Q: The target is YyaC, a spore protease from Bacillota, possibly just one domain of it: MFFDTDVVGRTYFGDPLSSAHLGVTLASLPLKPHIDIVCVGTDRSTGDSLGPFIGSALVKRQKDGLLPPNVTVHGTIHEPVHALNLEKTVERINSENRESTIIAIDACLGRVKSIGYISVKRGPLHPGTGVSKQLPTVGHYHIIGVVNVAGFMEHVVLQNTRLSLVIQMADVITEALTMCLGNHLSEAEVAPGSYQNV

The binder is a nanobody, numbered sequentially like the target, and starts as: QVQLQESGGGLVQPGGSLRLSCAASGLIANFKFKSWYRQAPGKERELVATTFSGRGTAQYADSVKGRFTISRDNAKNTVSLQMNSLKPEDTAVYYCNLAGGVTVTGPAYWGQGTQVTVSS

Structure prediction before any mutation:
């Protein structure tokens, strides 16, 4: 296999360390103070729903106080980010005139051996890799999950992708992002001998 | 810039124990992730154990679960790895890692590593 130099980290969703490994990987990136998470996909097939599941879960976690307000989530089951609105979504993020890191998330199709693997990569997502649709590029970093085999009749493959796989991969990615982006300083603020108690 | 220094490596017989320690020049409590990685000759670096400050529990690779224990001491500013029931396949360079710092713009920090050799 051709090694992709843009890969920062990779894990299998079934690995007991999967979320922790992705969390460490994401936390190692030079992220800016504002984070825009762009979850690409639709609920029209299980294979395209990875992004929307993650987005919906992250919005819920933010409502529950697990993610700070400097994280903005784009793309949910109810309000998906897809081909028709991706460009407007990116334009809206850019109009905020703030320094933000955009992390794009999408599913793809790949080799049988790659099914269930999740990669964090540098550079923009090229949506449609492993699917037939052409989309504008998005993000400074991206997370890609291989949900099924690439090749013949990819529309049928996406429709027949096991929902249980997509949900489990979404759970891993959601947890990793929550660990990476969630409120950090509670331990440091309460620990004896923290930097504030000179 | 945080500097990390591992210690406690060495040569040990199968079934033996070692305790690795990682000293940091910056406060470890300011990092969400405190981790140990290892790299055996000819293999890729792998995550062995990690602890996450927000959740409290440690997580381990299947190959070391039940034998290795990661711990942190915020007062002494150290991260440790207790390694029991060591096997030849545990032979590797072990690296301390801190990630998820106070500023989200900060990189992960790595130590230079300490050699662990398990041989009869």

Where does it sit?

A: Against target helices around V24 and M179, and their neighboring loops. All structures and binding outcomes here are computed, not measured.

In CDR1, binder F33 lies across target G23, V24, A27 and M179, while binder K32 hydrogen-bonds to the target backbone at M179, C180 and G182. Binder K34 and R72 form salt bridges with target E187. Each variant is compared with the template, the best design so far.

Q: What does S35L/A99F do?

A: Predicted affinity falls sharply. Binder L35 only grazes target V24, as serine does. In CDR3, F99 extends alanine's contact with target A27 to V24 and S28, but the nanobody shifts, and binder F33 loses A27. The added bulk may crowd this helix.

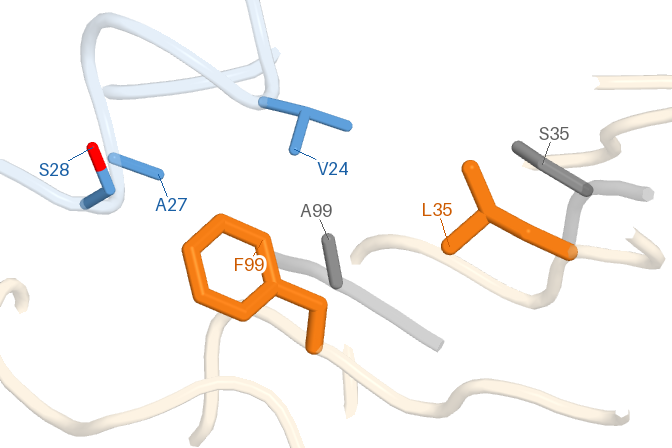
S35L/A99F beside target V24, A27 and S28, with old side chains gray, new ones orange and target residues blue. Here and below, any dashes link polar atoms that lie close in one sampled model; the text follows the consensus of the predictions, so the two can differ.

Q: And F52R/R55S, in CDR2?

A: Predicted binding is about level, so the template stays. R52 rests against target M179 as phenylalanine does, while S55 gives up the salt bridge to target E175. That bridge may be dispensable, or offset by new contacts elsewhere.

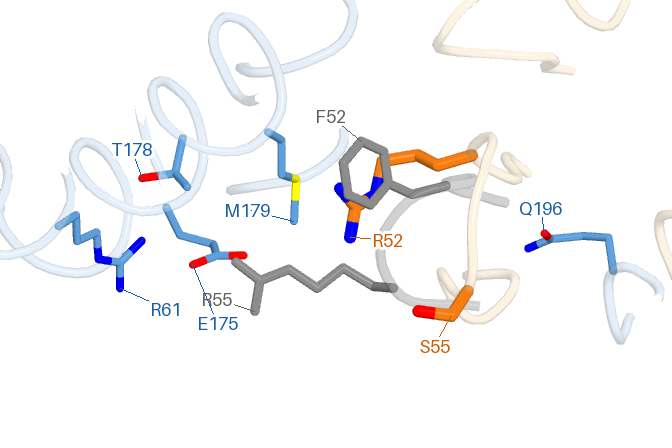
F52R/R55S with target E175, T178 and M179.

Q: How does F31N/G100N fare?

A: It comes out far behind in the prediction. Position 31 stays marginal. N100 gains a backbone hydrogen bond to target A27, but binder T105 loses its own to target L31, suggesting a costly rearrangement of CDR3.

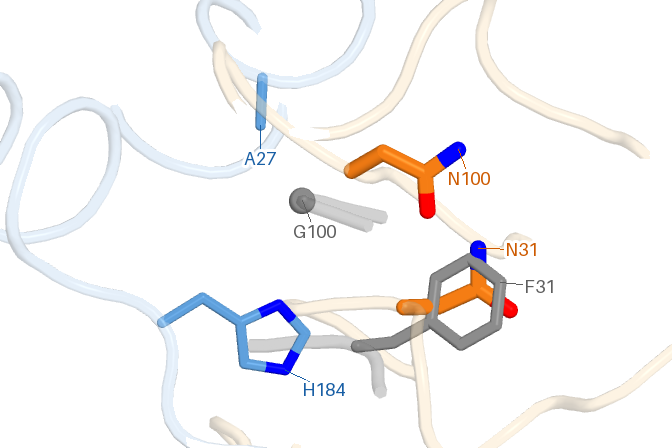
F31N/G100N near target A27 and H184.

Q: What about K32S/V104G?

A: It is predicted to bind worse. Serine loses lysine's hydrogen bonds to target M179, C180 and G182, probably for lack of reach. Position 104 stays peripheral and the pose moves, so either edit could contribute.

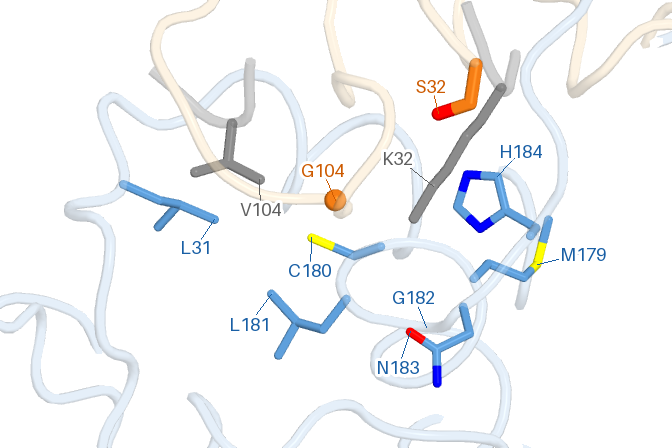
K32S/V104G with target L31, M179, C180 and G182.

Q: And K32R/F52H/V102L?

A: Predicted affinity rises, and this becomes the template. R32 keeps the hydrogen bonds to target C180 and G182, while H52 takes over the one to the target M179 backbone, which phenylalanine's ring cannot make. H52 and CDR3's longer L102 both settle against target H184. The three edits share the credit.

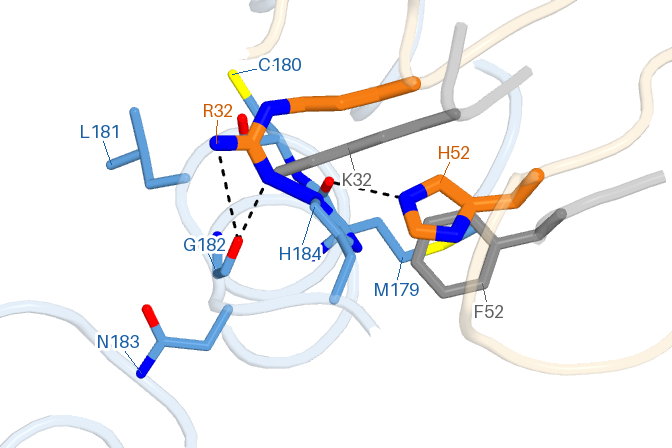
K32R/F52H beside target M179, C180, G182 and H184.

Q: What happens with H52L/G56P?

A: It comes out ahead in the prediction, and both edits carry forward. L52 still touches target M179, and binder R32 picks up the hydrogen bond that histidine leaves. P56 only skims target Y195 but may stiffen CDR2. In the shifted pose, framework Y37 gains a hydrogen bond to target H21, and framework L47 reaches target A20.

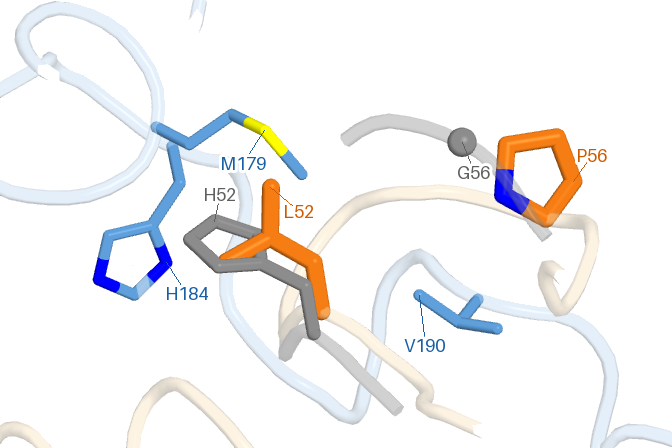
H52L/G56P with target M179, H184 and V190.

Q: What does F31Q/P56F give?

A: The calculation strongly disfavors it. Position 31 has no stable contact either way. F56 reaches target M179, but the nanobody moves, breaking the bonds from binder R32 to target G182 and from binder R55 to target E175. The new contact may come at their expense.

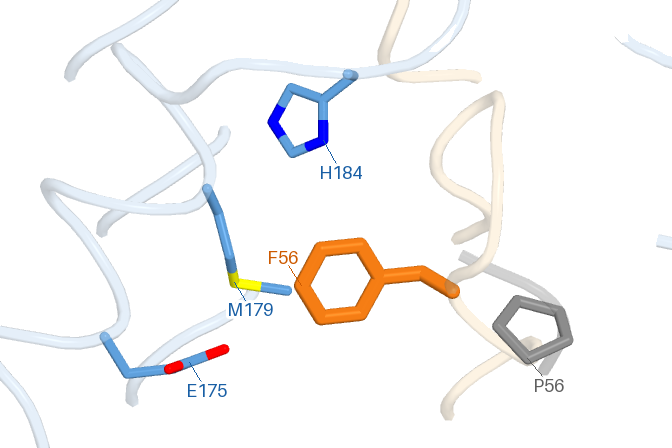
P56F near target E175, M179 and H184, with the old binder overlaid on the new pose.

Q: How about F33Y/G54F/P56Y?

A: It is predicted to bind much worse. Y33 keeps target G23, V24 and A27 but loses M179, perhaps because its hydroxyl suits that nonpolar patch poorly. The new CDR2 rings find almost nothing to touch, and may also distort their loop.

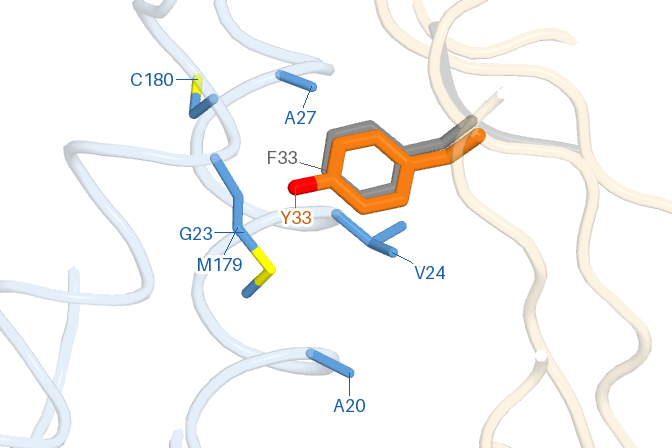
F33Y among target G23, V24, A27 and M179.

Q: And R55Q/T57S?

A: The prediction is essentially unchanged, and neither edit is kept. Q55 drops the salt bridge to target E175, and S57 loosens threonine's contact with target V198. Again, that bridge looks optional.

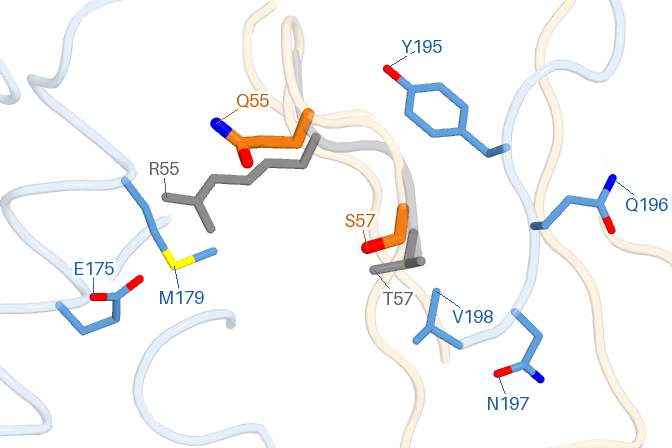
R55Q/T57S with target E175, Y195 and V198.

Q: What comes of G54F/Q59V?

A: Predicted affinity falls steeply. Both positions gain contacts, F54 with target M179 and H184, V59 with target L17 and A20, while binder Y37 loses its bond to target H21. These contacts do not readily explain so large a drop; the loop may need glycine's flexibility at 54.

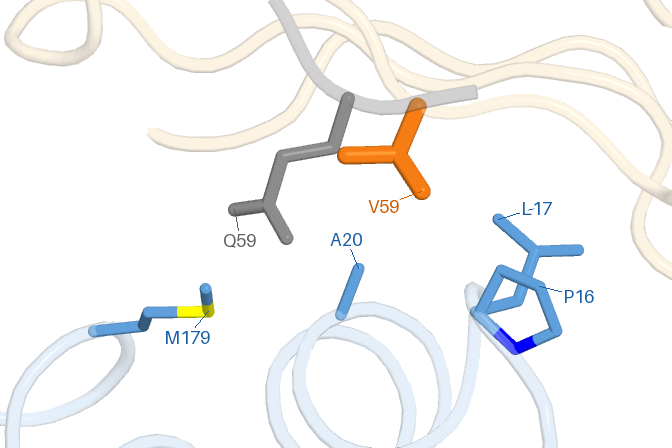
Q59V beside target P16, L17, A20 and M179.

Q: And L52M/A99W?

A: It lands far behind in the prediction, with no reliable placement to read contacts from. The template's A99 sits against target A27, so tryptophan may be too large, as phenylalanine seems to be. Neither variant isolates that position.

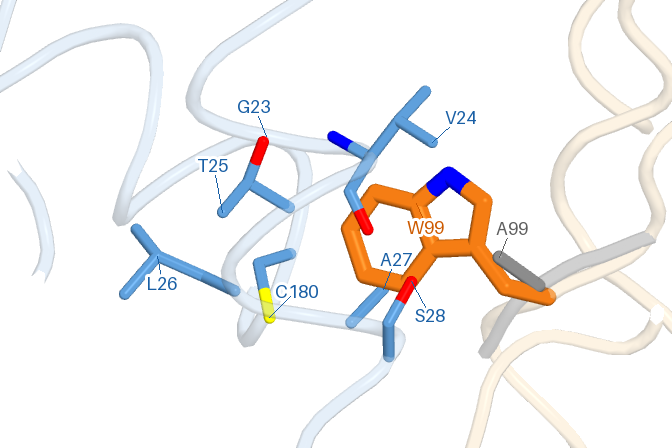
A99W near target V24, A27 and S28, with the variant overlaid on the template's pose.

Q: What about F31L/R32A/L52I?

A: Predicted binding is much worse. I52 retains target M179, and binder L31 merely brushes target E187. A32 touches target H184 but cannot make arginine's hydrogen bonds, which may contribute to the accompanying shift in pose.

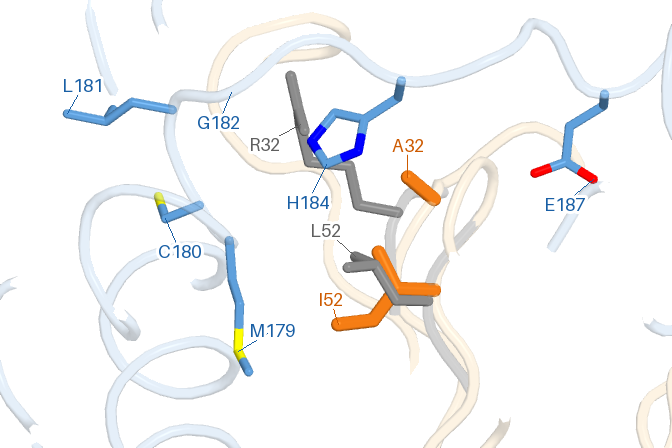
R32A/L52I with target M179, C180, G182 and H184.

Q: How does R32N/L102N compare?

A: It roughly ties in the calculation, leaving the template in place. N32 trades the bonds to the target backbone for contact with target H184, which N102 releases. Arginine's hydrogen bonds therefore do not appear indispensable.

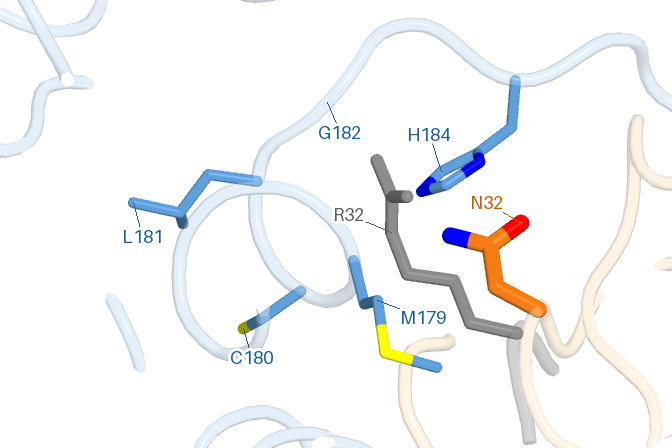
R32N beside target M179, C180, G182 and H184.

Q: And R32Q/S53G/G100S?

A: This variant is heavily disfavored by the calculation. Of arginine's bonds, Q32 keeps only the one to target M179. G53 loses serine's hydrogen bond to target E187, and position 100 stays marginal. Since N32 is tolerated, the damage may involve the other edits, perhaps through altered loop shapes.

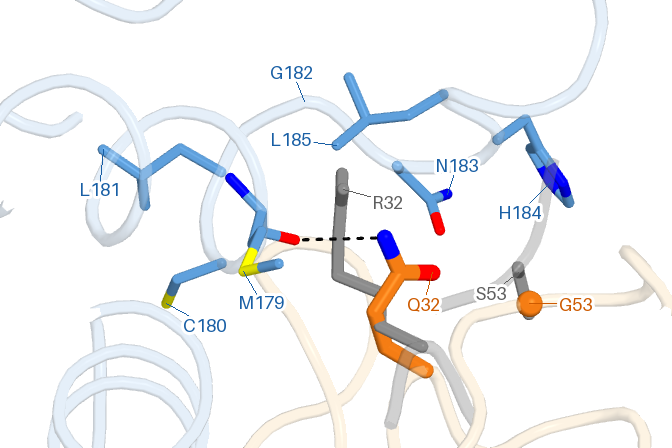
R32Q/S53G with target M179, C180, G182 and L185.

Q: What does F33I/T51I/A108Q do?

A: Predicted affinity falls a long way, and no dependable complex emerges. All three replaced residues make contacts in the template: F33 with both target helices, T51 with target Y195, and A108 with target S28. The blame cannot be divided.

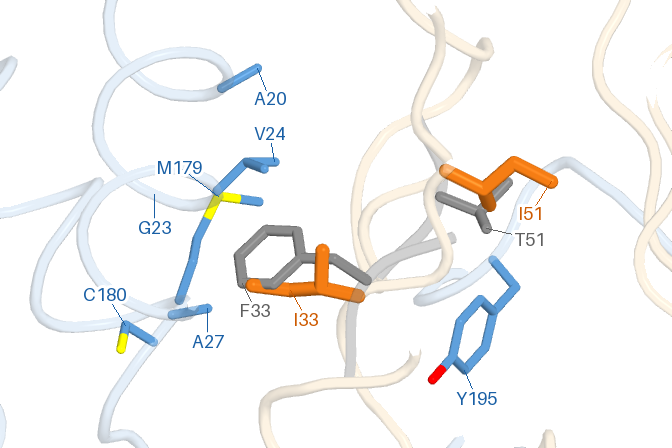
F33I/T51I near target V24, A27, M179 and Y195.

Q: How about L52H/P107G?

A: It is predicted to bind better and becomes the template. Histidine restores its hydrogen bond to the target M179 backbone. In CDR3, where proline only skims target S28, G107 makes a backbone hydrogen bond to target A27. Glycine's flexibility and free backbone NH plausibly allow this, though the pose shifts and neither edit is isolated.

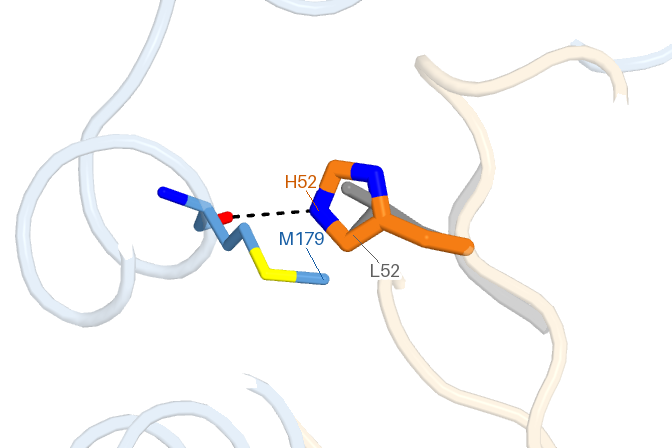
L52H beside target M179.

Q: And F33S/S35D?

A: It comes out far behind in the prediction, without a trustworthy pose. Serine removes the ring spanning the helices, and aspartate puts a charge near nonpolar target V24. Either could be costly.

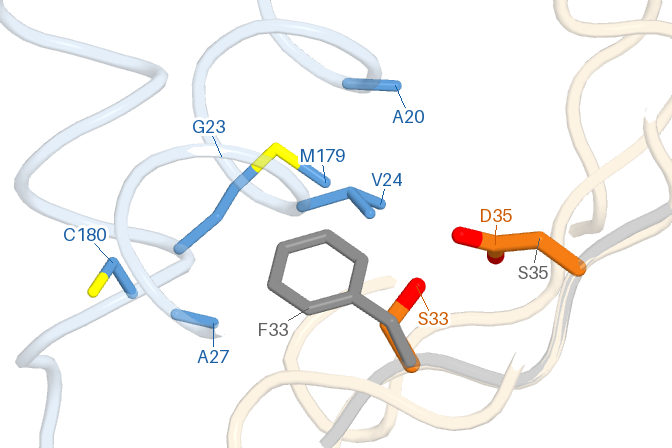
F33S/S35D near target V24, A27 and M179, with the variant overlaid on the template's pose.

Q: What happens with F33L/A99R/L102R?

A: The calculation strongly disfavors it and leaves its placement uncertain. Leucine may underfill the space of binder F33, while the arginines bring bulk and charge to positions facing target A27 and H184.

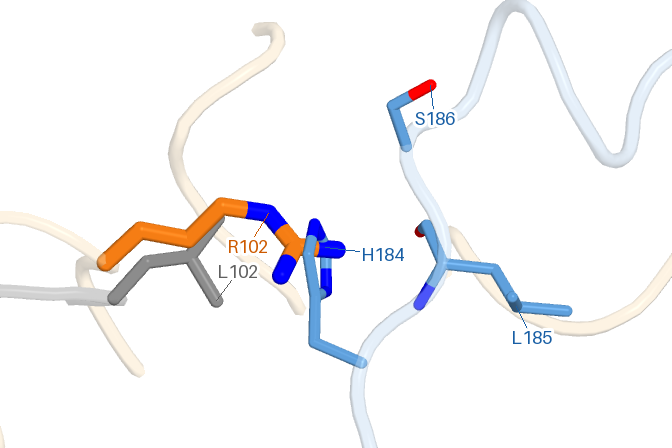
L102R near target H184, L185 and S186, with the variant overlaid on the template's pose.

Q: Which design is best overall?

A: The one carrying K32R/F52H/G56P/V102L/P107G. It has a confidently modelled interface and is predicted to bind far better than the start: QVQLQESGGGLVQPGGSLRLSCAASGLIANFRFKSWYRQAPGKERELVATTHSGRPTAQYADSVKGRFTISRDNAKNTVSLQMNSLKPEDTAVYYCNLAGGLTVTGGAYWGQGTQVTVSS

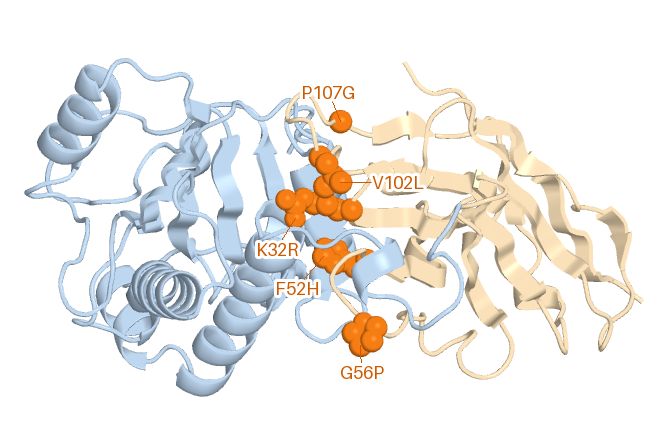
The whole final complex, with the target pale blue, the binder pale orange and side chains that differ from the start as orange spheres.

Q: So what does this target want from a binder?

A: The predictions favor a nonpolar center bordered by hydrogen bonds to the target backbone, though grouped edits make each preference an inference. Binder F33 spans the helices, and every variant replacing it falls far behind. Around it, the favored set is R32 bonding to target C180 and G182, H52 to target M179 and G107 to target A27, with L102 against target H184 and proline at 56. There is some latitude: L52, the N32/N102 pair and neutral polar residues at 55 are tolerated.

The best design also keeps framework Y37 and L47 around target H21, and positive binder K34 and R72 at target E187, although no variant tests them. The predictions argue against bulk at binder 35 and 99, aromatic rings at 54 and 56, and extra contacts that displace existing ones.